Biochemist: The target is a 4'-phosphopantetheinyl transferase domain-containing protein from a hydrothermal vent metagenome: MIQGLGIAVVDLPRFREVMDRRGERFLGRIFTKGEIEYCLTQRRPADHFGARYCAKLSYMKARGVFVPFKKIEVVRDAVGRPALKVLGYDETEVSVTMSHDGDIALAETLIITE

The starting design is a 79-residue minibinder: DDFEELMSAIRELAKAYGIRVFFDIVDVKNSPRALEKIAENTFELLANANPGVDISSPEFKRHFAKIRRIAERAARRES

Computed backbone of the complex, before any changes:
């Protein structure tokens, strides 16, 4: 059984403004420690945070239920592609893409089950 | 608008393969970059991550050509 395709898109200037205003407490509520560490090493951290925020939202949309943000972690697979690690959920096949370009970040998650 | 048209085209493709489509779009309506990226990422997910979708089939090609046309048309309008 195919479960769904979720799509999420956010305005990066707006996301960056929220990050700047809310600070580390905001980041700590949404992102895992590993995600924060990775994004902060990047040239434009907000772009990478925004893309991961989209990835988590797109997963929730594809699955059709809310999942606490920190139970979803964006990681890299063996070839460097984004993948989702979801704590406490037994997913058979979950595929994700993430992009950021200019003023947008977006992600799509495809969930396929039998 | 162009987002609605693109999302409708993606839903049509997804319906052909039994995929439900959900989206959450915030303040990026009519962005040609967003529309082009959505089309590209949808193709990559379906081509590489969904063995149930045959991207060589006439059905897939017809649906995706519509998706690409909408995204390309939006890019021309914004130029």
């Amino acid at each position: 059984m195919i479960q769904g395709l979720g799509i999420a898109v956010v305005d990066l200037p707006r996301f960056r403004e929220v990050m700047d205003r809310r600070g580390e407490r905001f980041l700590g509520r949404i992102f895992t420690k590993g995600e924060i560490e990775y994004c902060l090493t990047q040239r434009r951290p907000a772009d990478h945070f925004g893309a991961r925020y989209c990835a988590k939202l797109s997963y929730m949309k594809a699955r059709g239920v809310f999942v606490p943000f920190k139970k979803i972690e964006v990681v890299r697979d063996a070839v460097g592609r984004p993948a989702l690690k979801v704590l406490g959920y037994d997913e058979t096949e979950v595929s994700v893409t993430m992009s950021h370009d200019g003023d947008i970040a977006l992600a799509e998650t495809l969930i396929i089950t039998e | 608008d162009d987002f609605e048209e693109l999302m409708s085209a993606i839903r049509e493709l997804a319906k052909a393969y039994g995929i439900r489509v959900f989206f959450d779009i915030v303040d990026v309506k009519n962005s040609p970059r967003a529309l082009e990226k959505i089309a590209e990422n949808t193709f990559e997910l379906l081509a590489n991550a969904n063995p149930g979708v045959d991207i060589s089939s006439p059905e897939f090609k017809r649906h995706f050509a519509k998706i690409r046309r909408i995204a390309e048309r939006a890019a021309r309008r914004e130029s």

How does it sit on the target?

Structural biologist: All structures and outcomes here are computed predictions, not measurements. The binder's strand, R20 to V26, pairs through backbone hydrogen bonds with target L5, I7 and V9. Its second helix lies across the target's sheet, with binder N41, T42 and L45 gathered around target E108.

Biochemist: Binder N48, in that helix, has no consistent partner on the target. Would predicted binding suffer with N48R?

Structural biologist: No, it is predicted to improve, and this mutant becomes the template for further substitutions. The arginine sits near target R81, a like charge, so its own contacts don't explain the gain. Elsewhere, binder V28 picks up target V10, and binder L45 picks up target T109.

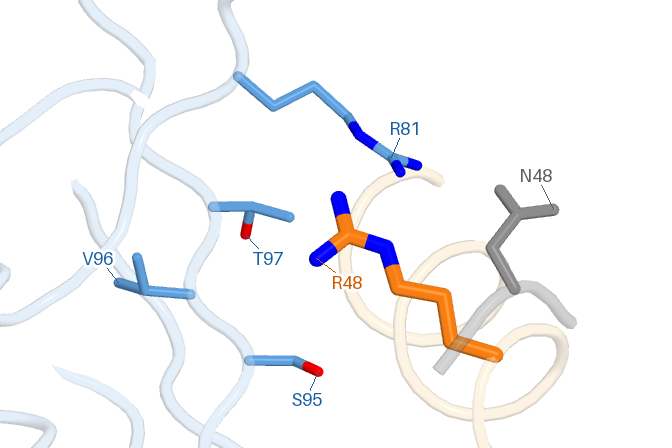
N48R near target R81, S95, V96 and T97, with the old side chain gray, the new one orange and target residues blue. In every panel, a dashed line is a polar contact in that particular model; a bond that most other predictions lack is treated as absent in the text.

Biochemist: Binder F22 pairs with the backbone of target L5 and I7 and rests against K61. True or false: F22D strengthens predicted binding.

Structural biologist: True, predicted binding improves greatly, and the template takes on F22D. Aspartate keeps the same contacts, although binder D27 loses a salt bridge to target R14. A negative charge probably suits the neighborhood of target K61 better than an aromatic ring does.

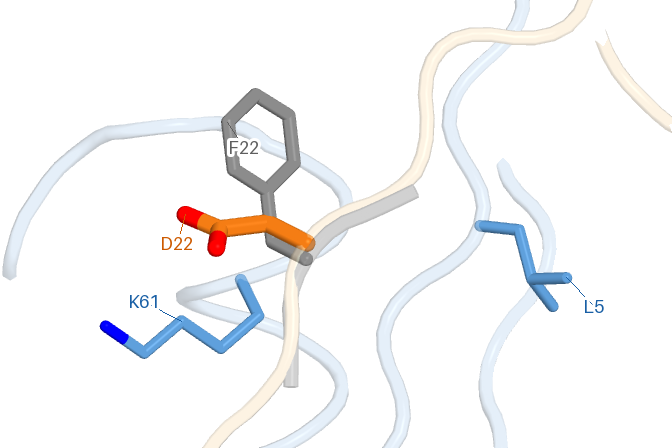
F22D with target L5 and K61.

Biochemist: On the second helix, binder L45 nestles against target S95, V96, T97, E108, T109 and L110. Is modelled binding impaired by L45Y?

Structural biologist: Yes, severely, in the prediction. Tyrosine reaches target L5 and hydrogen-bonds to S95 and V96, but loses T109, while binder N41 loses target T97. The ring may be too bulky here for new hydrogen bonds to compensate.

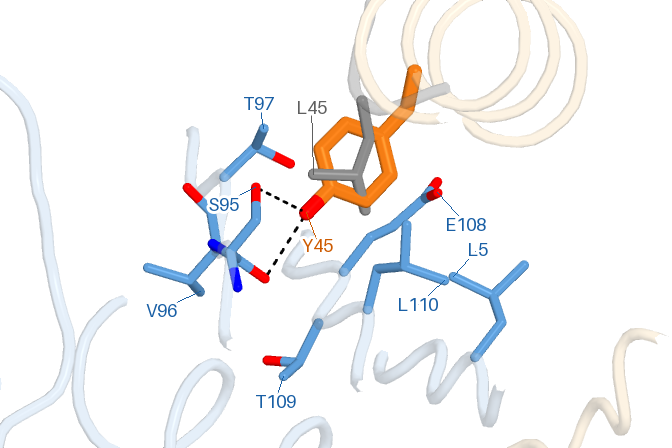
L45Y with target L5, S95, V96, T97 and E108.

Biochemist: Would you keep or drop L45M, at that same patch of sheet?

Structural biologist: Drop it; predicted binding suffers. Methionine retains most of leucine's partners but not target T109. Its flexible, unbranched chain may fill the site less snugly.

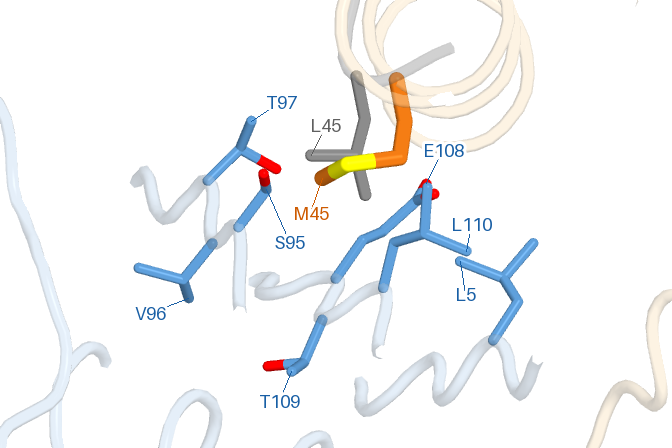
L45M with target T97, E108, T109 and L110.

Biochemist: Binder P51, in a loop, touches target L110 and I112. True or false: P51H is predicted to bind less tightly than the template.

Structural biologist: False; computed binding is roughly equal, and proline stays. Histidine keeps target I112 and gives up L110, suggesting that this loop contact has some latitude.

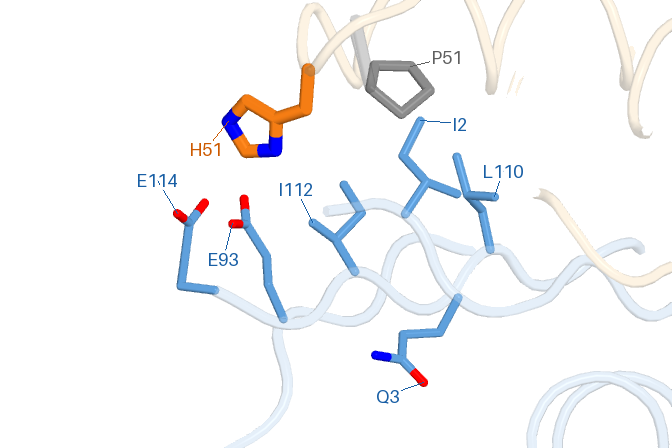
P51H with target Q3, L110 and I112.

Biochemist: Binder K37, on the second helix, leans on target L106. Does K37F cost any predicted binding?

Structural biologist: No cost; predicted binding holds. Phenylalanine spreads over target S99, H100, D101, I104 and L106, but the wider contact brings no advantage, perhaps because much of that surface is polar. The template keeps lysine.

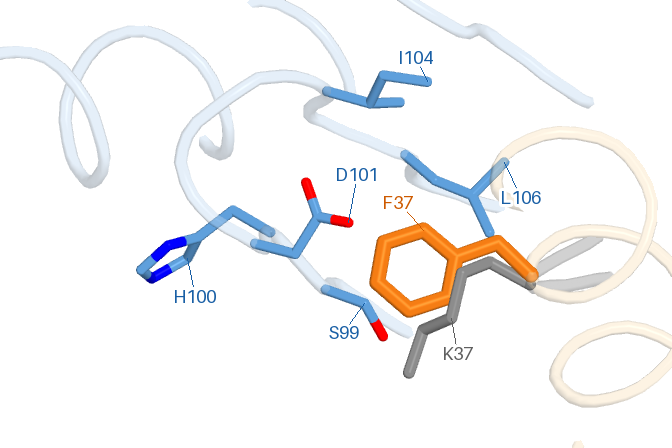
K37F with target S99, H100, D101, I104 and L106.

Biochemist: In the strand, binder D24 pairs with target I7 and V9 and touches K61. If D24A were made, would modelled binding suffer?

Structural biologist: No, modelled binding would actually improve, so D24A joins the template. Alanine preserves the pairing and fits against target A8, L57 and K61, while binder D22 gains a salt bridge to target K61. A small nonpolar group likely suits this partly hydrophobic spot, and may free the lysine for the neighboring aspartate.

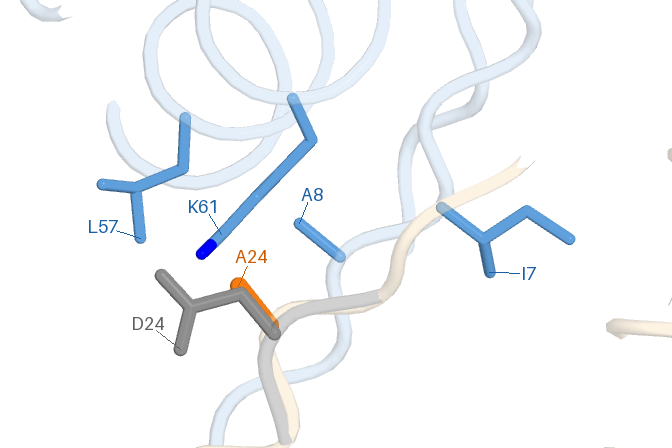
D24A with target I7, A8, L57 and K61.

Biochemist: Binder T42, on the second helix, hydrogen-bonds to target E108 through both backbone and side chain. True or false: T42L strengthens predicted binding.

Structural biologist: False; predicted binding is essentially unchanged, and threonine remains. Leucine keeps the backbone bond and meets target L5. That nonpolar contact may offset the loss of the hydroxyl's bond.

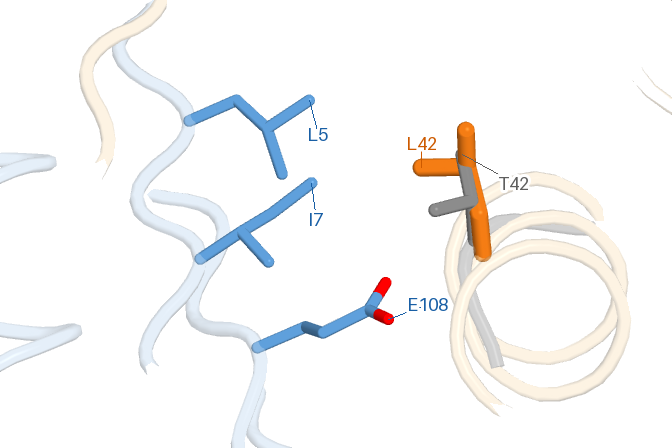
T42L with target L5, I7 and E108.

Biochemist: Binder V26 ends the strand, pairing with target V9 and D11 and touching V10. Is computed binding impaired by V26L?

Structural biologist: No, computed binding is preserved. Leucine makes the same contacts, so the backbone pairing probably matters more than the extra carbon. Valine stays.

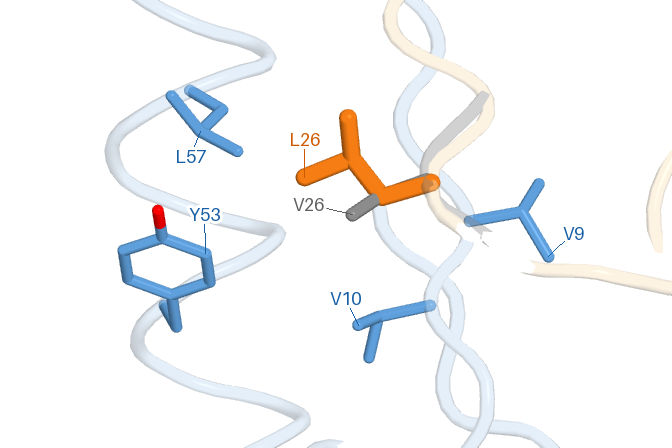
V26L with target V9, V10, Y53 and L57.

Biochemist: Binder L45 still spans target S95 to T97 and E108 to L110. Would you keep or drop L45N?

Structural biologist: Drop it; binding is expected to weaken. Asparagine hydrogen-bonds to target T97 and E108, but its close packing shrinks to T97 and L110. Polar bonds apparently cannot replace leucine's broad nonpolar fit.

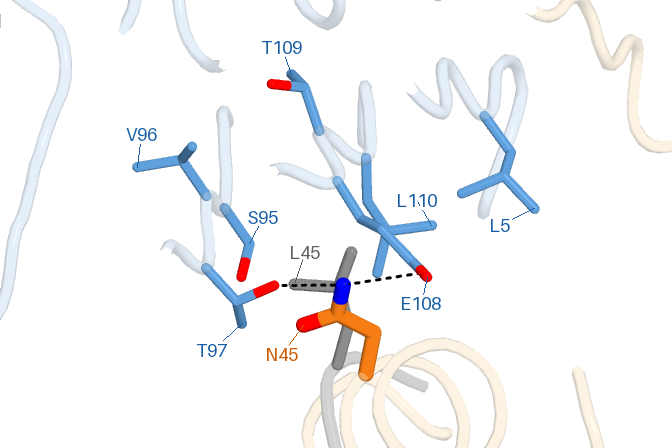
L45N with target T97, E108 and L110.

Biochemist: In the current template, binder K37 lies against target D101 and I104. True or false: the K37E mutant is modelled to bind less tightly.

Structural biologist: False; modelled binding is about equal, and the template is unchanged. Glutamate keeps target I104 and hydrogen-bonds to S99, but brings its charge close to the acidic D101. Those effects may cancel.

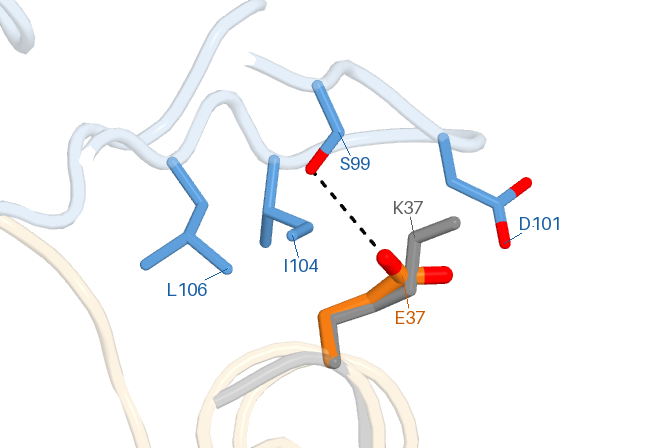
K37E with target S99, D101 and I104.

Biochemist: One helical turn along, binder N41 contacts target T97, L106 and E108 and hydrogen-bonds to S99. Does N41H cost anything?

Structural biologist: No, predicted binding holds level, so asparagine stays. Histidine retains those partners, adds a hydrogen bond to target T97 and reaches M98. There seems to be room for a ring, but little reward.

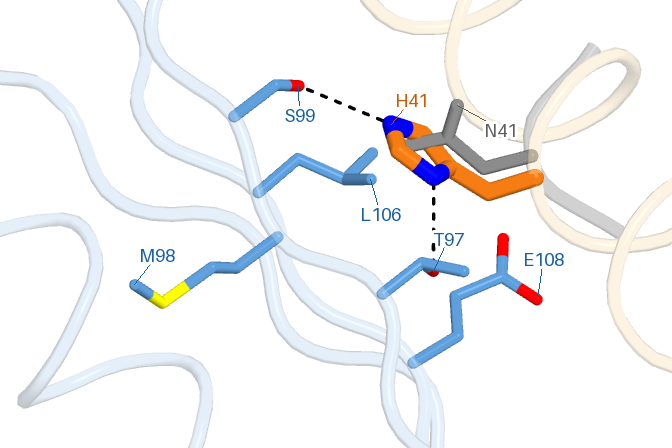
N41H with target T97, M98, S99, L106 and E108.

Biochemist: If N41V replaced that asparagine, with its bond to target S99, would predicted binding suffer?

Structural biologist: No, it is predicted to hold steady, and the template stands. Valine loses the bond but still touches target T97, L106 and E108, which suggests that the bond is dispensable.

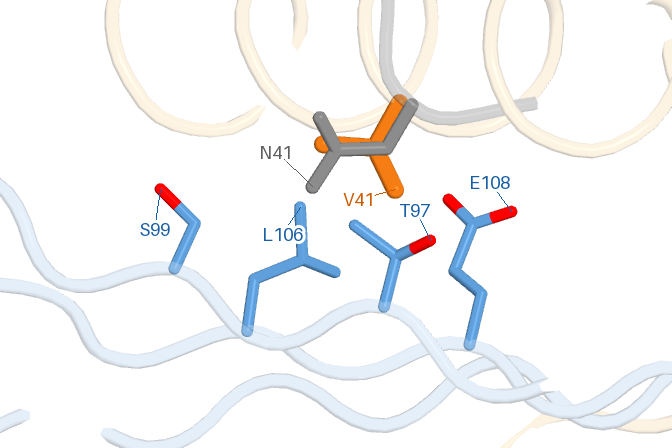
N41V with target T97, S99, L106 and E108.

Biochemist: True or false: N41K, in that same spot beside target E108, strengthens computed binding.

Structural biologist: False; computed binding hardly moves, and the substitution isn't adopted. Lysine lies against target T97, L106 and E108 without the S99 bond. It forms no salt bridge to the glutamate, which may be why the charge adds nothing.

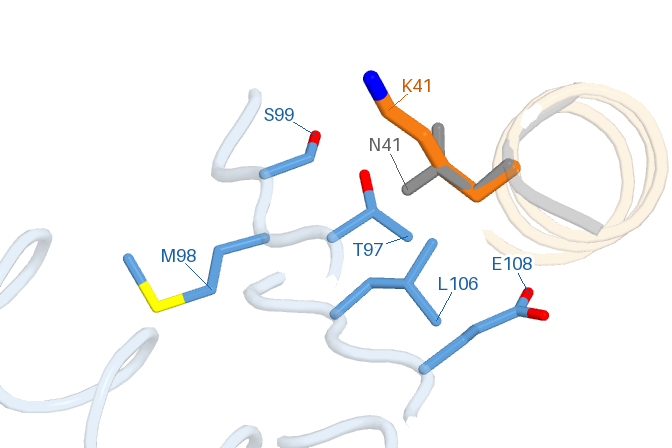
N41K with target T97, L106 and E108.

Biochemist: Binder D27, in the loop after the strand, sits against target R14. Is predicted binding impaired by D27R?

Structural biologist: Yes, it is predicted to be weaker, so aspartate stays. The new arginine still touches target R14, but like charges now replace an opposite pair. Repulsion is the likely cause.

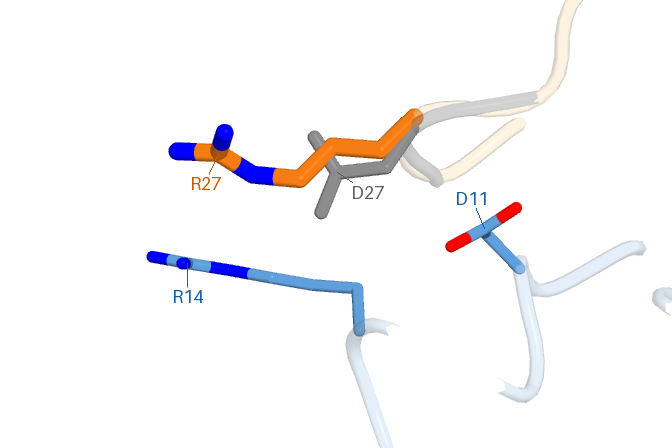
D27R with target D11 and R14.

Biochemist: Binder R20 starts the strand, pairing with target Q3 and L5, and its side chain hydrogen-bonds to the backbone of target K61 and A62. Keep R20E or drop it?

Structural biologist: Either way; predicted binding doesn't shift, and the template retains arginine. Glutamate loses the side-chain bonds but preserves the strand pairing, which is probably this position's main contribution.

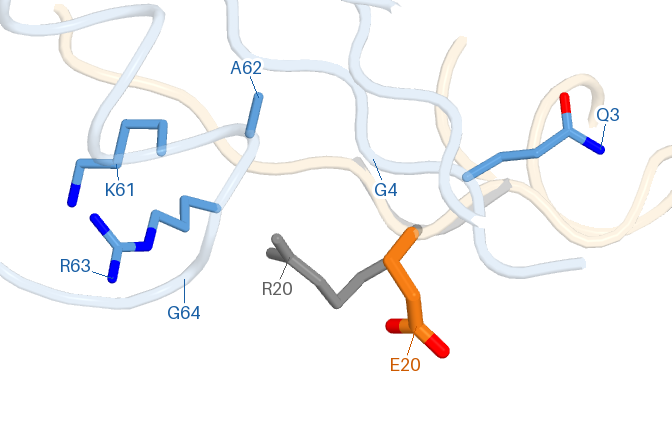
R20E with target Q3, K61 and A62.

Biochemist: Back at binder N41, among target T97, S99, L106 and E108, true or false: N41Y is expected to bind less tightly than the template.

Structural biologist: False; expected binding is much the same, so asparagine remains. Tyrosine keeps those partners, including a hydrogen bond to target S99, and adds M98. The site seems open enough for very different side chains.

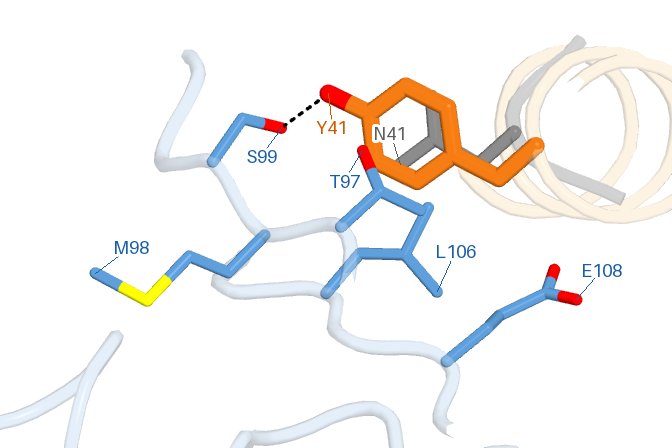
N41Y with target T97, M98, S99, L106 and E108.

Biochemist: Binder A24 pairs with target I7 and V9 and tucks against A8, L57 and K61. Does A24P cost any modelled binding?

Structural biologist: Yes, modelled binding falls sharply, and alanine stays. Proline touches target I7 and V9, but the backbone bonds to them vanish, as does the salt bridge from binder D22 to target K61. Proline lacks an amide hydrogen and constrains the backbone, so it probably disrupts the strand pairing.

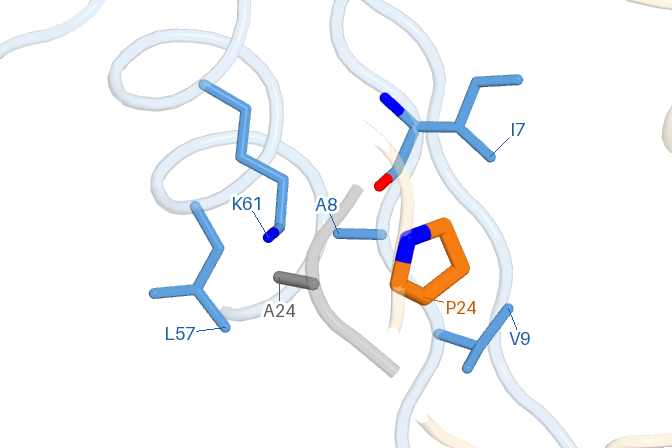
A24P with target I7, A8, V9, L57 and K61.

Biochemist: Binder K37 still rests on target D101 and I104. Would predicted binding suffer with K37Y?

Structural biologist: No, it is predicted to hold steady, and lysine stays. Tyrosine contacts target S99, D101 and L106 and hydrogen-bonds to D101. As with phenylalanine and glutamate, the exact partners seem to matter little.

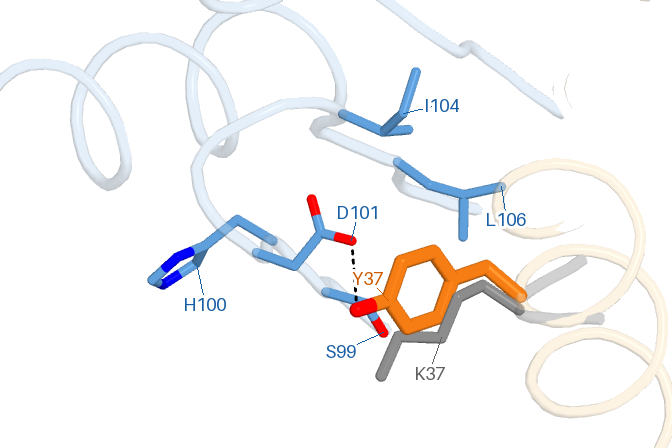
K37Y with target S99, D101, I104 and L106.

Biochemist: Which design comes out best overall?

Structural biologist: The one carrying N48R, F22D and D24A, whose interface is confidently modelled and whose predicted binding is far better than the starting design's: DDFEELMSAIRELAKAYGIRVDFAIVDVKNSPRALEKIAENTFELLARANPGVDISSPEFKRHFAKIRRIAERAARRES

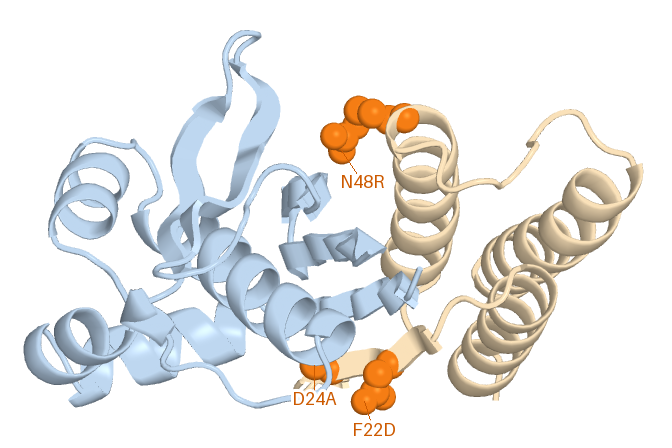
The final complex, with the target pale blue, the binder pale orange and the side chains changed by F22D, D24A and N48R as orange spheres.

Biochemist: So what does this target want from a binder?

Structural biologist: The predictions favor a strand paired along target Q3 to D11, backed by a helix covering the sheet. On the binder's strand, they favor aspartate at 22 beside target K61, and a small nonpolar alanine at 24 facing target A8 and L57. On the helix, leucine at 45 outperforms aromatic, flexible and polar replacements. Arginine at 48 is also favored, though the reason is unclear.

Binder positions 37 and 41 accept varied chemistry, and 20, 26, 42 and 51 each tolerate the one substitution tried, so extra contacts alone don't promise better predicted binding. The predictions argue against proline at 24, against tyrosine, methionine or asparagine at 45, and against a positive charge at 27 next to target R14.